The target is a terminase from a viral metagenome.

Target sequence: MSDVNYPLGYWKDFPGPYPQLVFADNARGLFAYGVKLKTKGFYGHFMWLIGPNELASQHWYFQRQKLDYYHNCYLKFVHNPSWSNLERIKILVAILNDLALPCYKTLYDVPGVIGQLFGLDWFNLPGFDFCSERGKYLQEVDSAYDLKYPNPSELNIWTKNSGRFEVSGRYTPG

Starting binder sequence: SEQEERNLKQQIKKASEAIEEVKELVEEKKEEYKGNEEAIAALERWKRELNAAFEADMKHLRRRLAAL

The predicted pose of the binder on its target:
């Protein structure tokens, strides 16, 4: 299992395999005090790396983003090394089909709940935990996937507990 | 505490910036989908829902700030 820290440029030219699950945590807000979130709330965002320098990310709508957008975040890249090329293609096709939708069909679904804002950026707003709903594409190839509305930390824990996923590496801002 | 006050003020600021980004995004997309009644209705409903959640959060945050 590789847990190597690579610069952002490595991930921009990442040779594969694709896709990768990507977990993000904002580095700006808590590092000055040495207070790192130590619990299940550690990751604030989830997305997919689908090609060189190409992220599929649920922001206000499901969209493509470049890795530089996350230059101030810790990133962890995860995949299942046992996926066949066909399985990888199934996941990628499902993601690409949703990326091709007009934005108004993938608008962030506001749950109608009141939450407290603790974040220093957009993905800490109430209800943005549902970005990890895009983990649903795992269902294309993984019959054990059973999460309903996971937050990024819950999805991360699920990948670790399954025993089938491997960390491809990390990016540390700065 | 002074730290808690700074955190709350920053949360209020970030929330205000986020809702303004949403309003700008909605106007941009309404122009992109001009003439598409389904798109306009979806964007306006979405903006309304987000603004309602934002106002509820701001009321809560301002109450906490005032209690310091």
């Amino acid at each position: 299992m590789s847990d190597v820290n690579y610069p952002l440029g490595y991930w921009k030219d990442f040779p594969g395999p694709y896709p990768q699950l990507v977990f993000a945590d904002n580095a700006r807000g808590l590092f000055a005090y040495g207070v790192k979130l130590k619990t299940k709330g550690f990751y604030g965002h989830f997305m997919w790396l689908i090609g060189p320098n190409e992220l599929a990310s649920q922001h206000w709508y499901f969209q493509r983003q470049k890795l530089d957008y996350y230059h101030n975040c810790y990133l962890k890249f995860v995949h299942n090394p046992s996926w066949s090329n066909l399985e990888r293609i199934k996941i990628l096709v499902a993601i690409l089909n949703d990326l091709a939708l007009p934005c108004y069909k993938t608008l962030y679904d506001v749950p109608g709940v009141i939450g407290q804002l603790f974040g220093l950026d957009w993905f800490n707003l109430p209800g943005f935990d549902f970005c990890s709903e895009r983990g649903k594409y795992l269902q294309e190839v993984d019959s054990a996937y059973d999460l309903k509305y996971p937050n990024p930390s819950e999805l991360n824990i699920w990948t670790k507990n399954s025993g089938r996923f491997e960390v491809s590496g990390r990016y540390t801002p700065g | 505490s002074e730290q808690e006050e700074r955190n709350l003020k920053q949360q209020i600021k970030k929330a205000s910036e986020a809702i303004e980004e949403v309003k700008e995004l909605v106007e941009e997309k309404k122009e992109e989908y001009k003439g598409n009644e389904e798109a306009i209705a979806a964007l306006e409903r979405w903006k309304r829902e987000l603004n309602a959640a934002f106002e509820a959060d701001m009321k809560h945050l301002r109450r906490r700030l005032a209690a310091l």

All structures and changes in binding described here come from calculation, not experiment.

## Variant 1: W46T, H60S

The binder mutations W46T and H60S come out far behind the starting design in the prediction. In that parent, W46 on helix 2 rests against target W60 and L107 and hydrogen-bonds to the backbone of target Y108, while binder H60 has no consistent partner. The variant finds no reliable placement on the target. Losing the large indole ring is the likelier cause, although the two mutations are not separated.

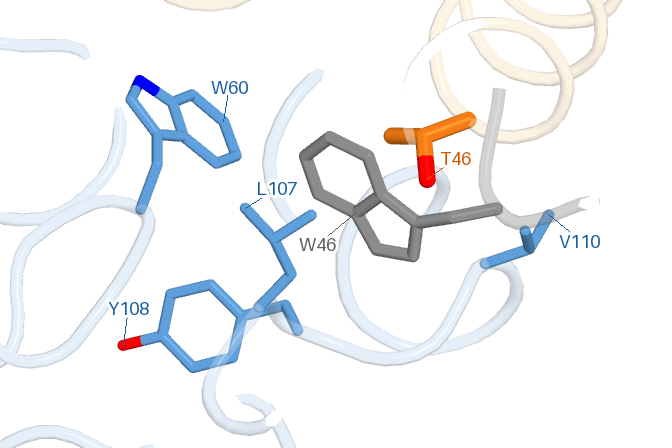
W46T beside target W60, L107, Y108 and V110, with the old side chain in gray, the new one in orange and target residues in blue. These views use one predicted model apiece and draw its polar contacts as dashes; a bond that most other predictions lack is treated as absent in the text.

## Variant 2: Q11M

Q11M, on helix 1, is predicted to bind better and becomes the parent. The glutamine lies against target F118, whereas the methionine meets target W122 and F123. The binder shifts, and its D57 moves from target L117 to F118. A flexible, nonpolar side chain plausibly suits this aromatic patch better than an amide that must give up water to enter it.

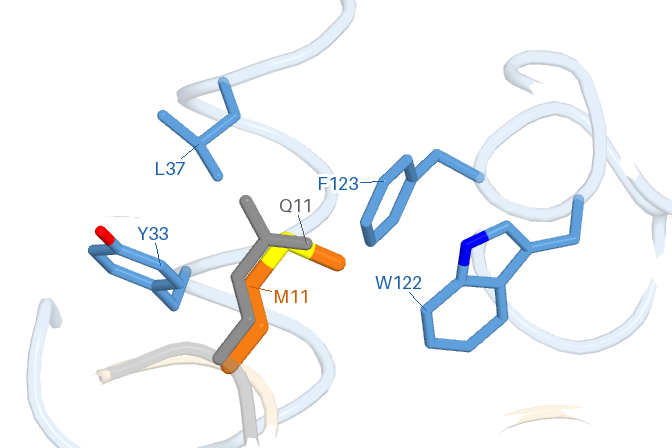
Q11M with target Y33, L37, W122 and F123, the old binder superimposed on the new pose.

## Variant 3: W46Y

With W46Y alone, predicted affinity is much lower. Tyrosine still touches target W60 and L107 and also contacts Y108 and V110, but the hydrogen bond to the Y108 backbone is gone. The pose moves, and binder E21 loses its hydrogen bond to target W60. An aromatic ring is apparently not enough: the site seems to need the shape of the indole and the position of its NH donor.

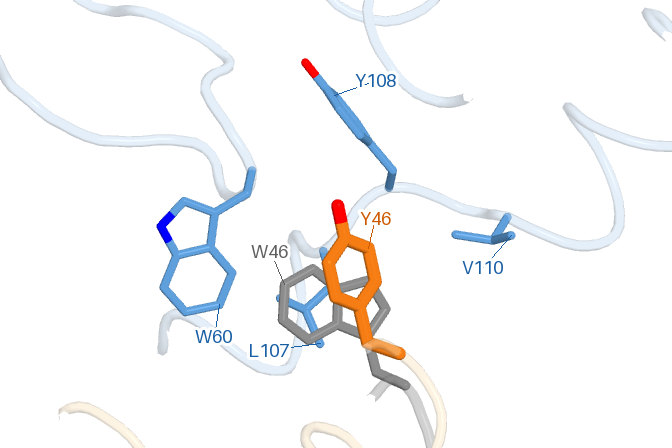
W46Y among target W60, L107, Y108 and V110.

## Variant 4: K14F, A18D

The calculation favors K14F with A18D, and both helix 1 mutations are carried forward. Where the lysine reaches only target L30, phenylalanine spreads across R28, G29, L30 and Y33. Aspartate keeps the alanine's contact with target W60, adds G29 and hydrogen-bonds to the L30 backbone. Binder E21 also gains a salt bridge to target R28, and binder F54 meets target F31. A ring covering the surface and a short acid accepting a backbone hydrogen bond could each contribute.

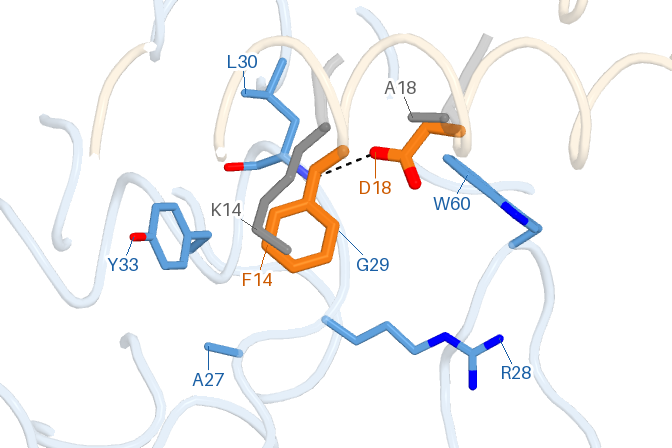
K14F and A18D near target R28, G29, L30, Y33 and W60.

## Variant 5: A39F, A53I, A56F

Enlarging three helix 2 alanines with A39F, A53I and A56F is strongly disfavored by the calculation. I53 adds target V110 and P126 to its contact with I114, and F56 reaches target L117. F39, however, finds only the alanine's partner, target Y104. Nearby, binder E38 loses both Y104 and its salt bridge to target K105, and binder Y33 leaves target P102. Crowding at position 39 may outweigh the added nonpolar contact elsewhere.

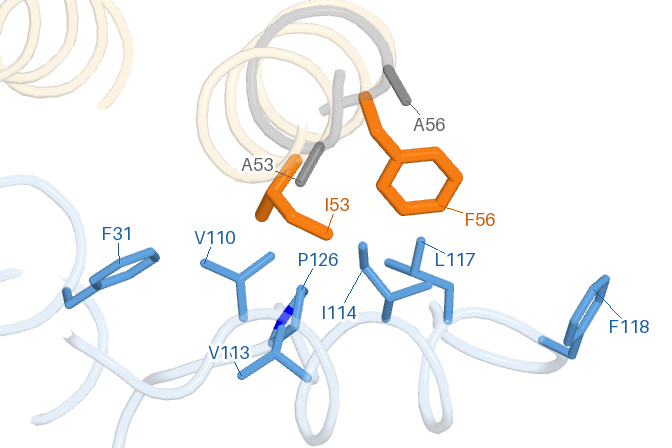
A53I and A56F with target V110, I114, L117 and P126.

## Variant 6: Q10R, E49D, D57M

Q10R, E49D and D57M leave predicted affinity about level, and the parent is retained. Arginine lies on target Y33 as glutamine does. The shorter D49 gives up target V110 and only grazes P111, while M57 adds target I114 to the existing L30 contact. Binder E21 loses its bonds to target R28 and W60. Gains and losses may cancel, or each may matter little.

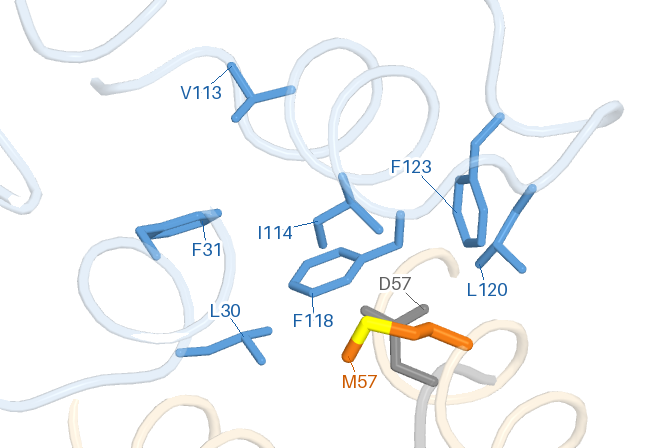
D57M near target L30, F31, I114 and F118.

## Variant 7: L25M, A39L

The variant carrying L25M and A39L is predicted to bind much worse. On helix 1, L25 spans target W60 and Y61, but methionine holds only Y61. L39 stays on target Y104, while binder Y33 loses both P102 and Y104 of the target. A larger residue at 39 again accompanies disruption at this end of the interface, though losing leucine's branched fit at 25 may also be costly.

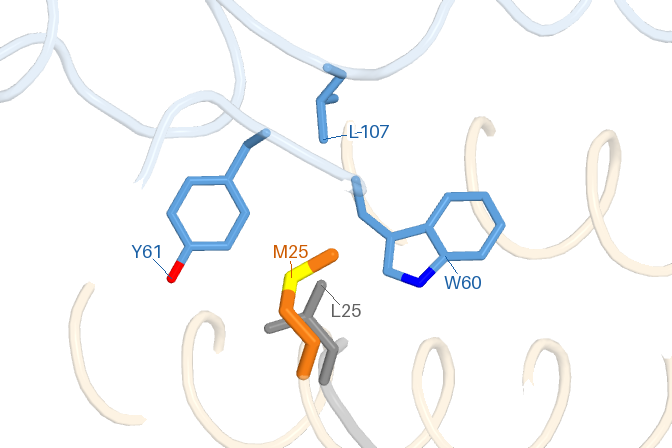
L25M beside target W60, Y61 and L107.

## Variant 8: L43P

L43P puts the design far behind in the prediction. The leucine sits against target Y104 and L107; with proline, the binder has no dependable modelled pose. Proline lacks the backbone NH needed for helical hydrogen bonding, so it probably distorts helix 2 close to W46 as well as removing a nonpolar contact.

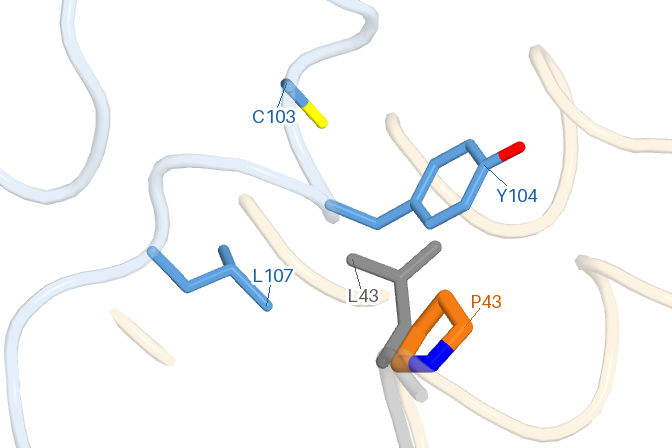
L43P with target C103, Y104 and L107, the variant superimposed on the parent's pose.

## Variant 9: D18Y, H60W

Predicted affinity falls steeply with D18Y and H60W. Tyrosine gives up the aspartate's contacts with target G29 and W60 and its hydrogen bond to the L30 backbone, touching H59 instead. At binder position 60, the partner changes from target F118 to W122. The pose shifts, and binder N7, Q10 and F14 each lose a contact. The ring at 18 may be too bulky for its site, pushing helix 1 out of place.

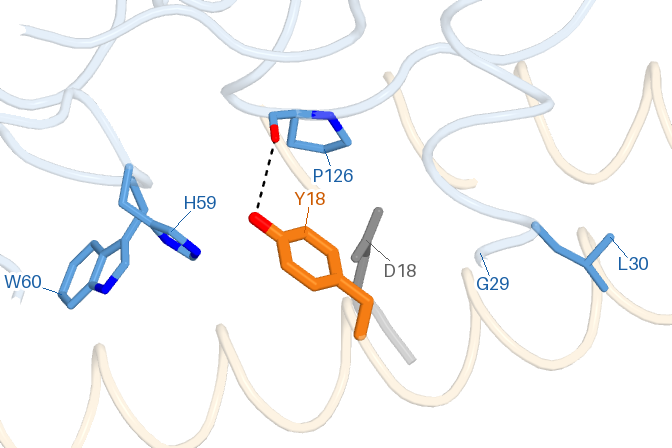
D18Y near target G29, L30, H59 and W60.

## Variant 10: F14W, V22F, L50I

F14W, V22F and L50I together are predicted to bind worse. Tryptophan merely brushes target R28, where phenylalanine covers R28, G29, L30 and Y33. F22 remains on target W60, and I50 keeps target W60 and V110 while exchanging V113 for P126. In the shifted pose, binder E49 comes near the like charge of target D109. The lost coverage at 14 is a plausible cause, but larger rings at either 14 or 22 could displace the helix.

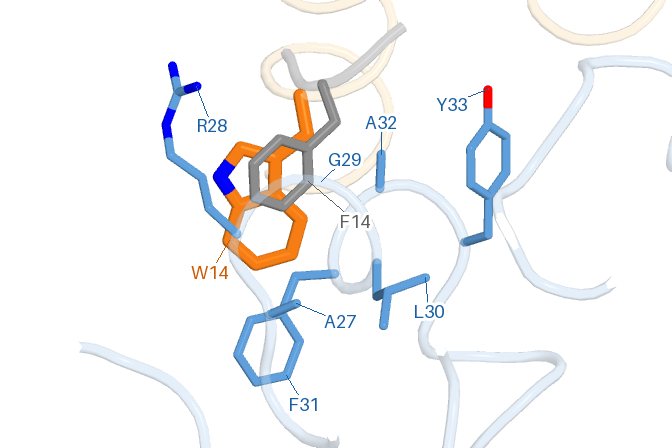
F14W with target R28, G29, L30 and Y33.

## Variant 11: Y33F, W46L

The calculation heavily disfavors Y33F with W46L. In the parent, binder Y33 lies along target P102, C103 and Y104 and hydrogen-bonds to the C103 backbone, a bond that phenylalanine has no hydroxyl to make. Leucine likewise cannot reproduce the bond from W46 to the target Y108 backbone. No convincing pose emerges. Since replacing W46 alone is already very costly in the prediction, the value of the hydroxyl remains uncertain.

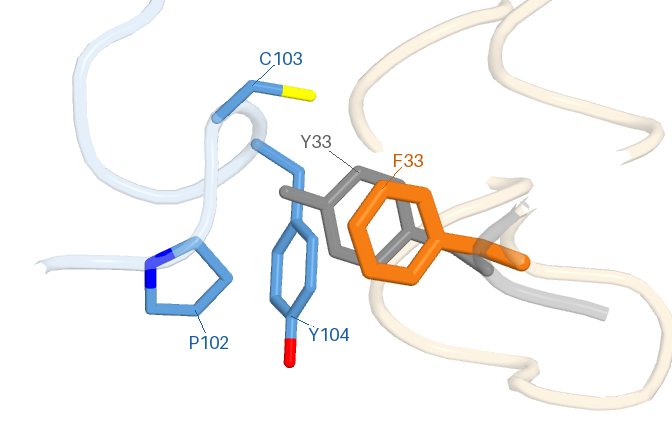
Y33F beside target P102, C103 and Y104.

## Variant 12: A39V, F54W

A39V and F54W come out far behind the parent in the prediction. F54, on helix 2, fits among target L30, F31 and W60, but tryptophan makes no lasting contact, perhaps because it is too large. V39 keeps target Y104, while binder E38 loses that residue and binder Y33 loses its hydrogen bond to target C103. Even valine may crowd this region.

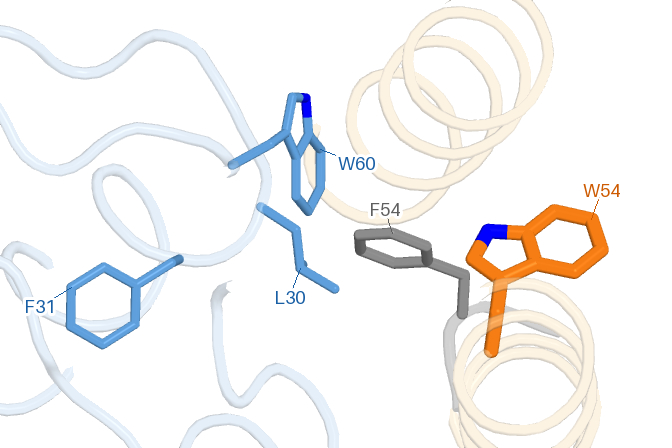
F54W with target L30, F31 and W60.

## Variant 13: L50A, A53G, F54H

The calculation finds little difference when L50A, A53G and F54H are combined, so the parent stays. A50 retains target V110 but releases W60 and V113, and G53 only skims the target around I114. Histidine at 54 keeps target F31 and W60 and trades L30 for V110. The leucine's bulk at 50 therefore seems dispensable, at least with a compact ring at 54.

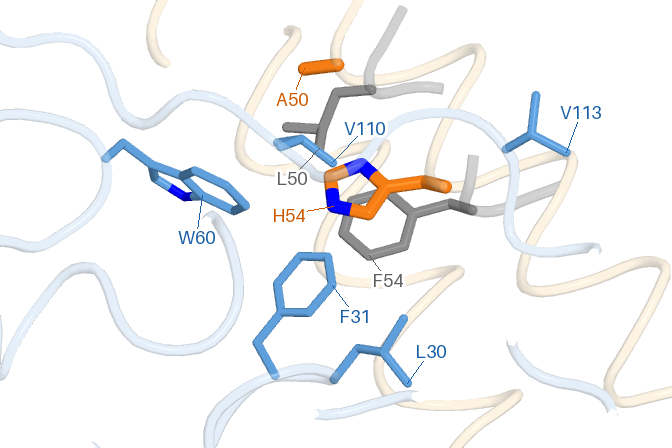
F54H and L50A among target L30, F31, W60, V110 and V113.

## Variant 14: D18E, E38M, L50E

D18E, E38M and L50E give a much lower predicted affinity. E18 preserves the aspartate's contacts, including the backbone hydrogen bond, which points to the other mutations. M38 loses target Y104 and the salt bridge to K105. E50 hydrogen-bonds to the backbone of target V110, but it leaves the leucine's nonpolar contacts and puts its charge beside target D109. Repulsion there and the lost contacts at 38 are both reasonable explanations.

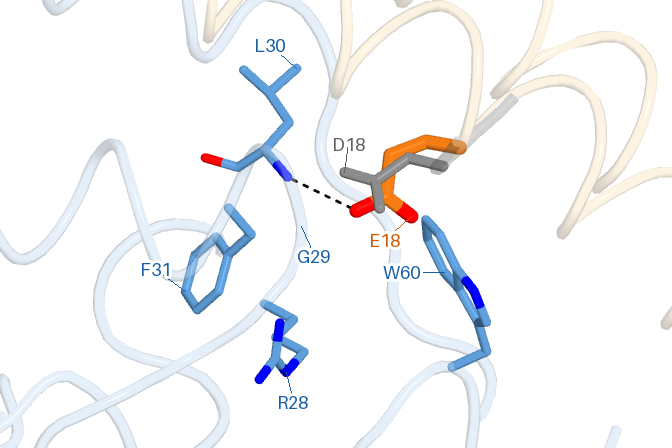
D18E near target G29, L30 and W60.

## Variant 15: N36D, F54Y, L61V

With N36D, F54Y and L61V, the design is predicted to bind about as well as the parent and is not adopted. Position 36, in the binder's loop, scarcely reaches target Y104 either way. Y54 holds target L30 and F31 but loses W60, and position 61 exchanges a glancing contact with target L30 for contact with W122. Position 54 appears to accept several kinds of single ring.

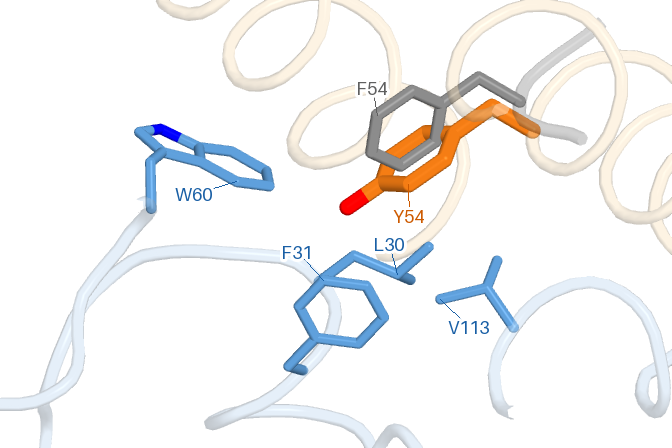
F54Y beside target L30, F31 and W60.

## Variant 16: K29M, E38Q, A56R

The combination of K29M, E38Q and A56R is strongly disfavored by the calculation. Methionine preserves the lysine's packing against target Y61 and C103 but loses its hydrogen bond to Y61. Q38 holds neither Y104 nor K105 of the target, and binder A42 also parts from Y104. Position 56 has no stable partner before or after. Removing two polar interactions probably loosens this end of the interface, though their shares are unknown.

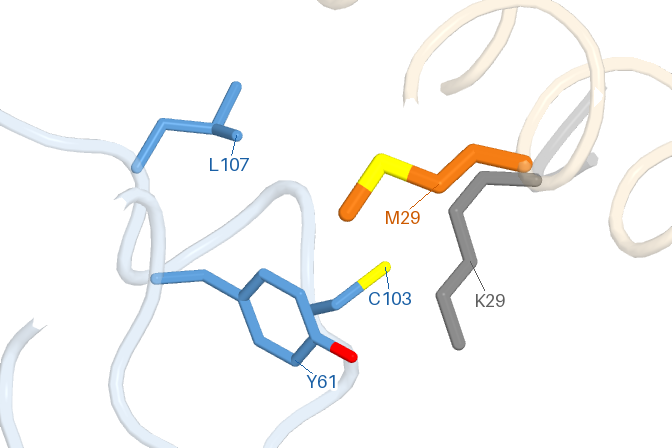
K29M with target Y61, C103 and L107.

## Variant 17: F14K, D57A

F14K with D57A is predicted to bind far worse. Restoring lysine removes the ring's broad contact with the target from R28 to Y33 and places a positive charge near R28. A57 loses the aspartate's contact with target L30. Along helix 1, N7 loses its hydrogen bond to target Y33, M11 leaves target L30 and D18 leaves target W60. Lost packing and repulsion at 14 could account for this loosening.

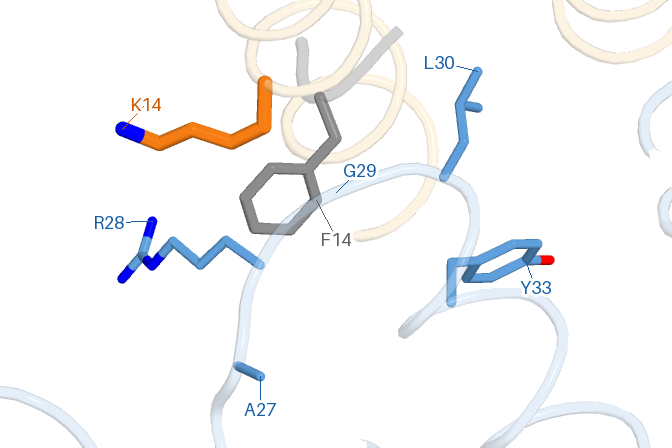
F14K near target R28, G29, L30 and Y33.

## Variant 18: N7D, L50S, D57A

N7D, L50S and D57A come out far ahead in the prediction, and all three are kept. D7 preserves the asparagine's hydrogen bond to target Y33 and its contact with L37. S50 touches only target V110, while A57 now lies against target I114 and F118. Binder A53 gains target P111, and binder F54 gains V110 and I114. Smaller side chains may let helix 2 settle closer to this nonpolar surface, although no mutation can be credited alone. The presence of D57A here also suggests that F14K is the main liability in variant 17.

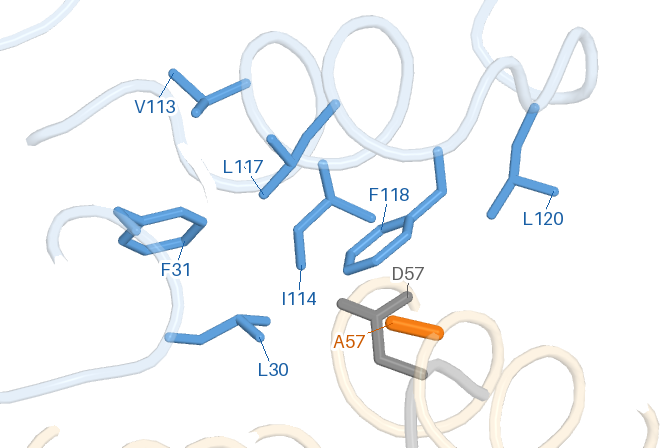
D57A with target L30, I114 and F118.

## What the target wants from a binder

Variant 18 is the best design overall, with a confidently modelled interface and much higher predicted affinity than the start. It carries N7D, Q11M, K14F, A18D, L50S and D57A.

Final binder sequence: SEQEERDLKQMIKFASEDIEEVKELVEEKKEEYKGNEEAIAALERWKRESNAAFEAAMKHLRRRLAAL

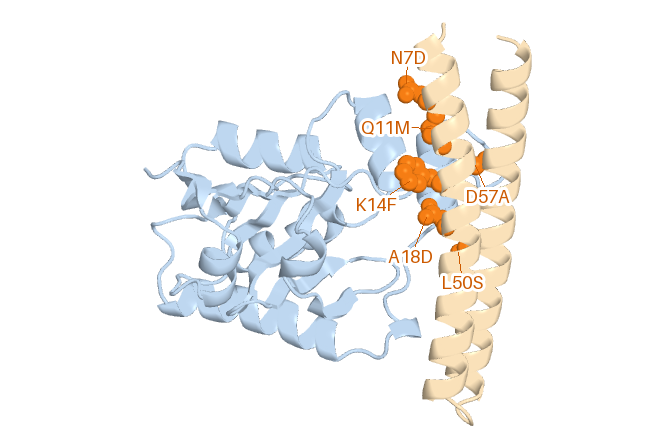
The final complex, with the target in pale blue, the binder in pale orange and side chains that differ from the start as orange spheres.

On helix 1, the predictions favor methionine at 11, which ends up among target L30, Y33, L37 and F118, phenylalanine at 14, and an acid at 18 bonded to the target L30 backbone. Binder E21, V22 and L25 surround target W60, while binder K29 and Y33 hydrogen-bond to target Y61 and C103. The salt bridge from E21 to target R28 seems optional, since the final design lacks it.

On helix 2, the clearest preferences are tryptophan at 46, combining packing with a backbone hydrogen bond, and leucine over proline at 43. Near target Y104, the predictions favor keeping glutamate at 38 and alanine at 39. Farther along, they favor a single ring at 54 flanked by small residues at 50, 53 and 57, facing the target's V110, I114 and F118.

The calculations argue against replacing W46, putting proline at 43, enlarging A39, placing lysine beside target R28 or glutamate beside target D109, and using tryptophan at 14 or 54 or tyrosine at 18. Apart from those at 43 and 46, these cautions rest on combined mutations and are less certain.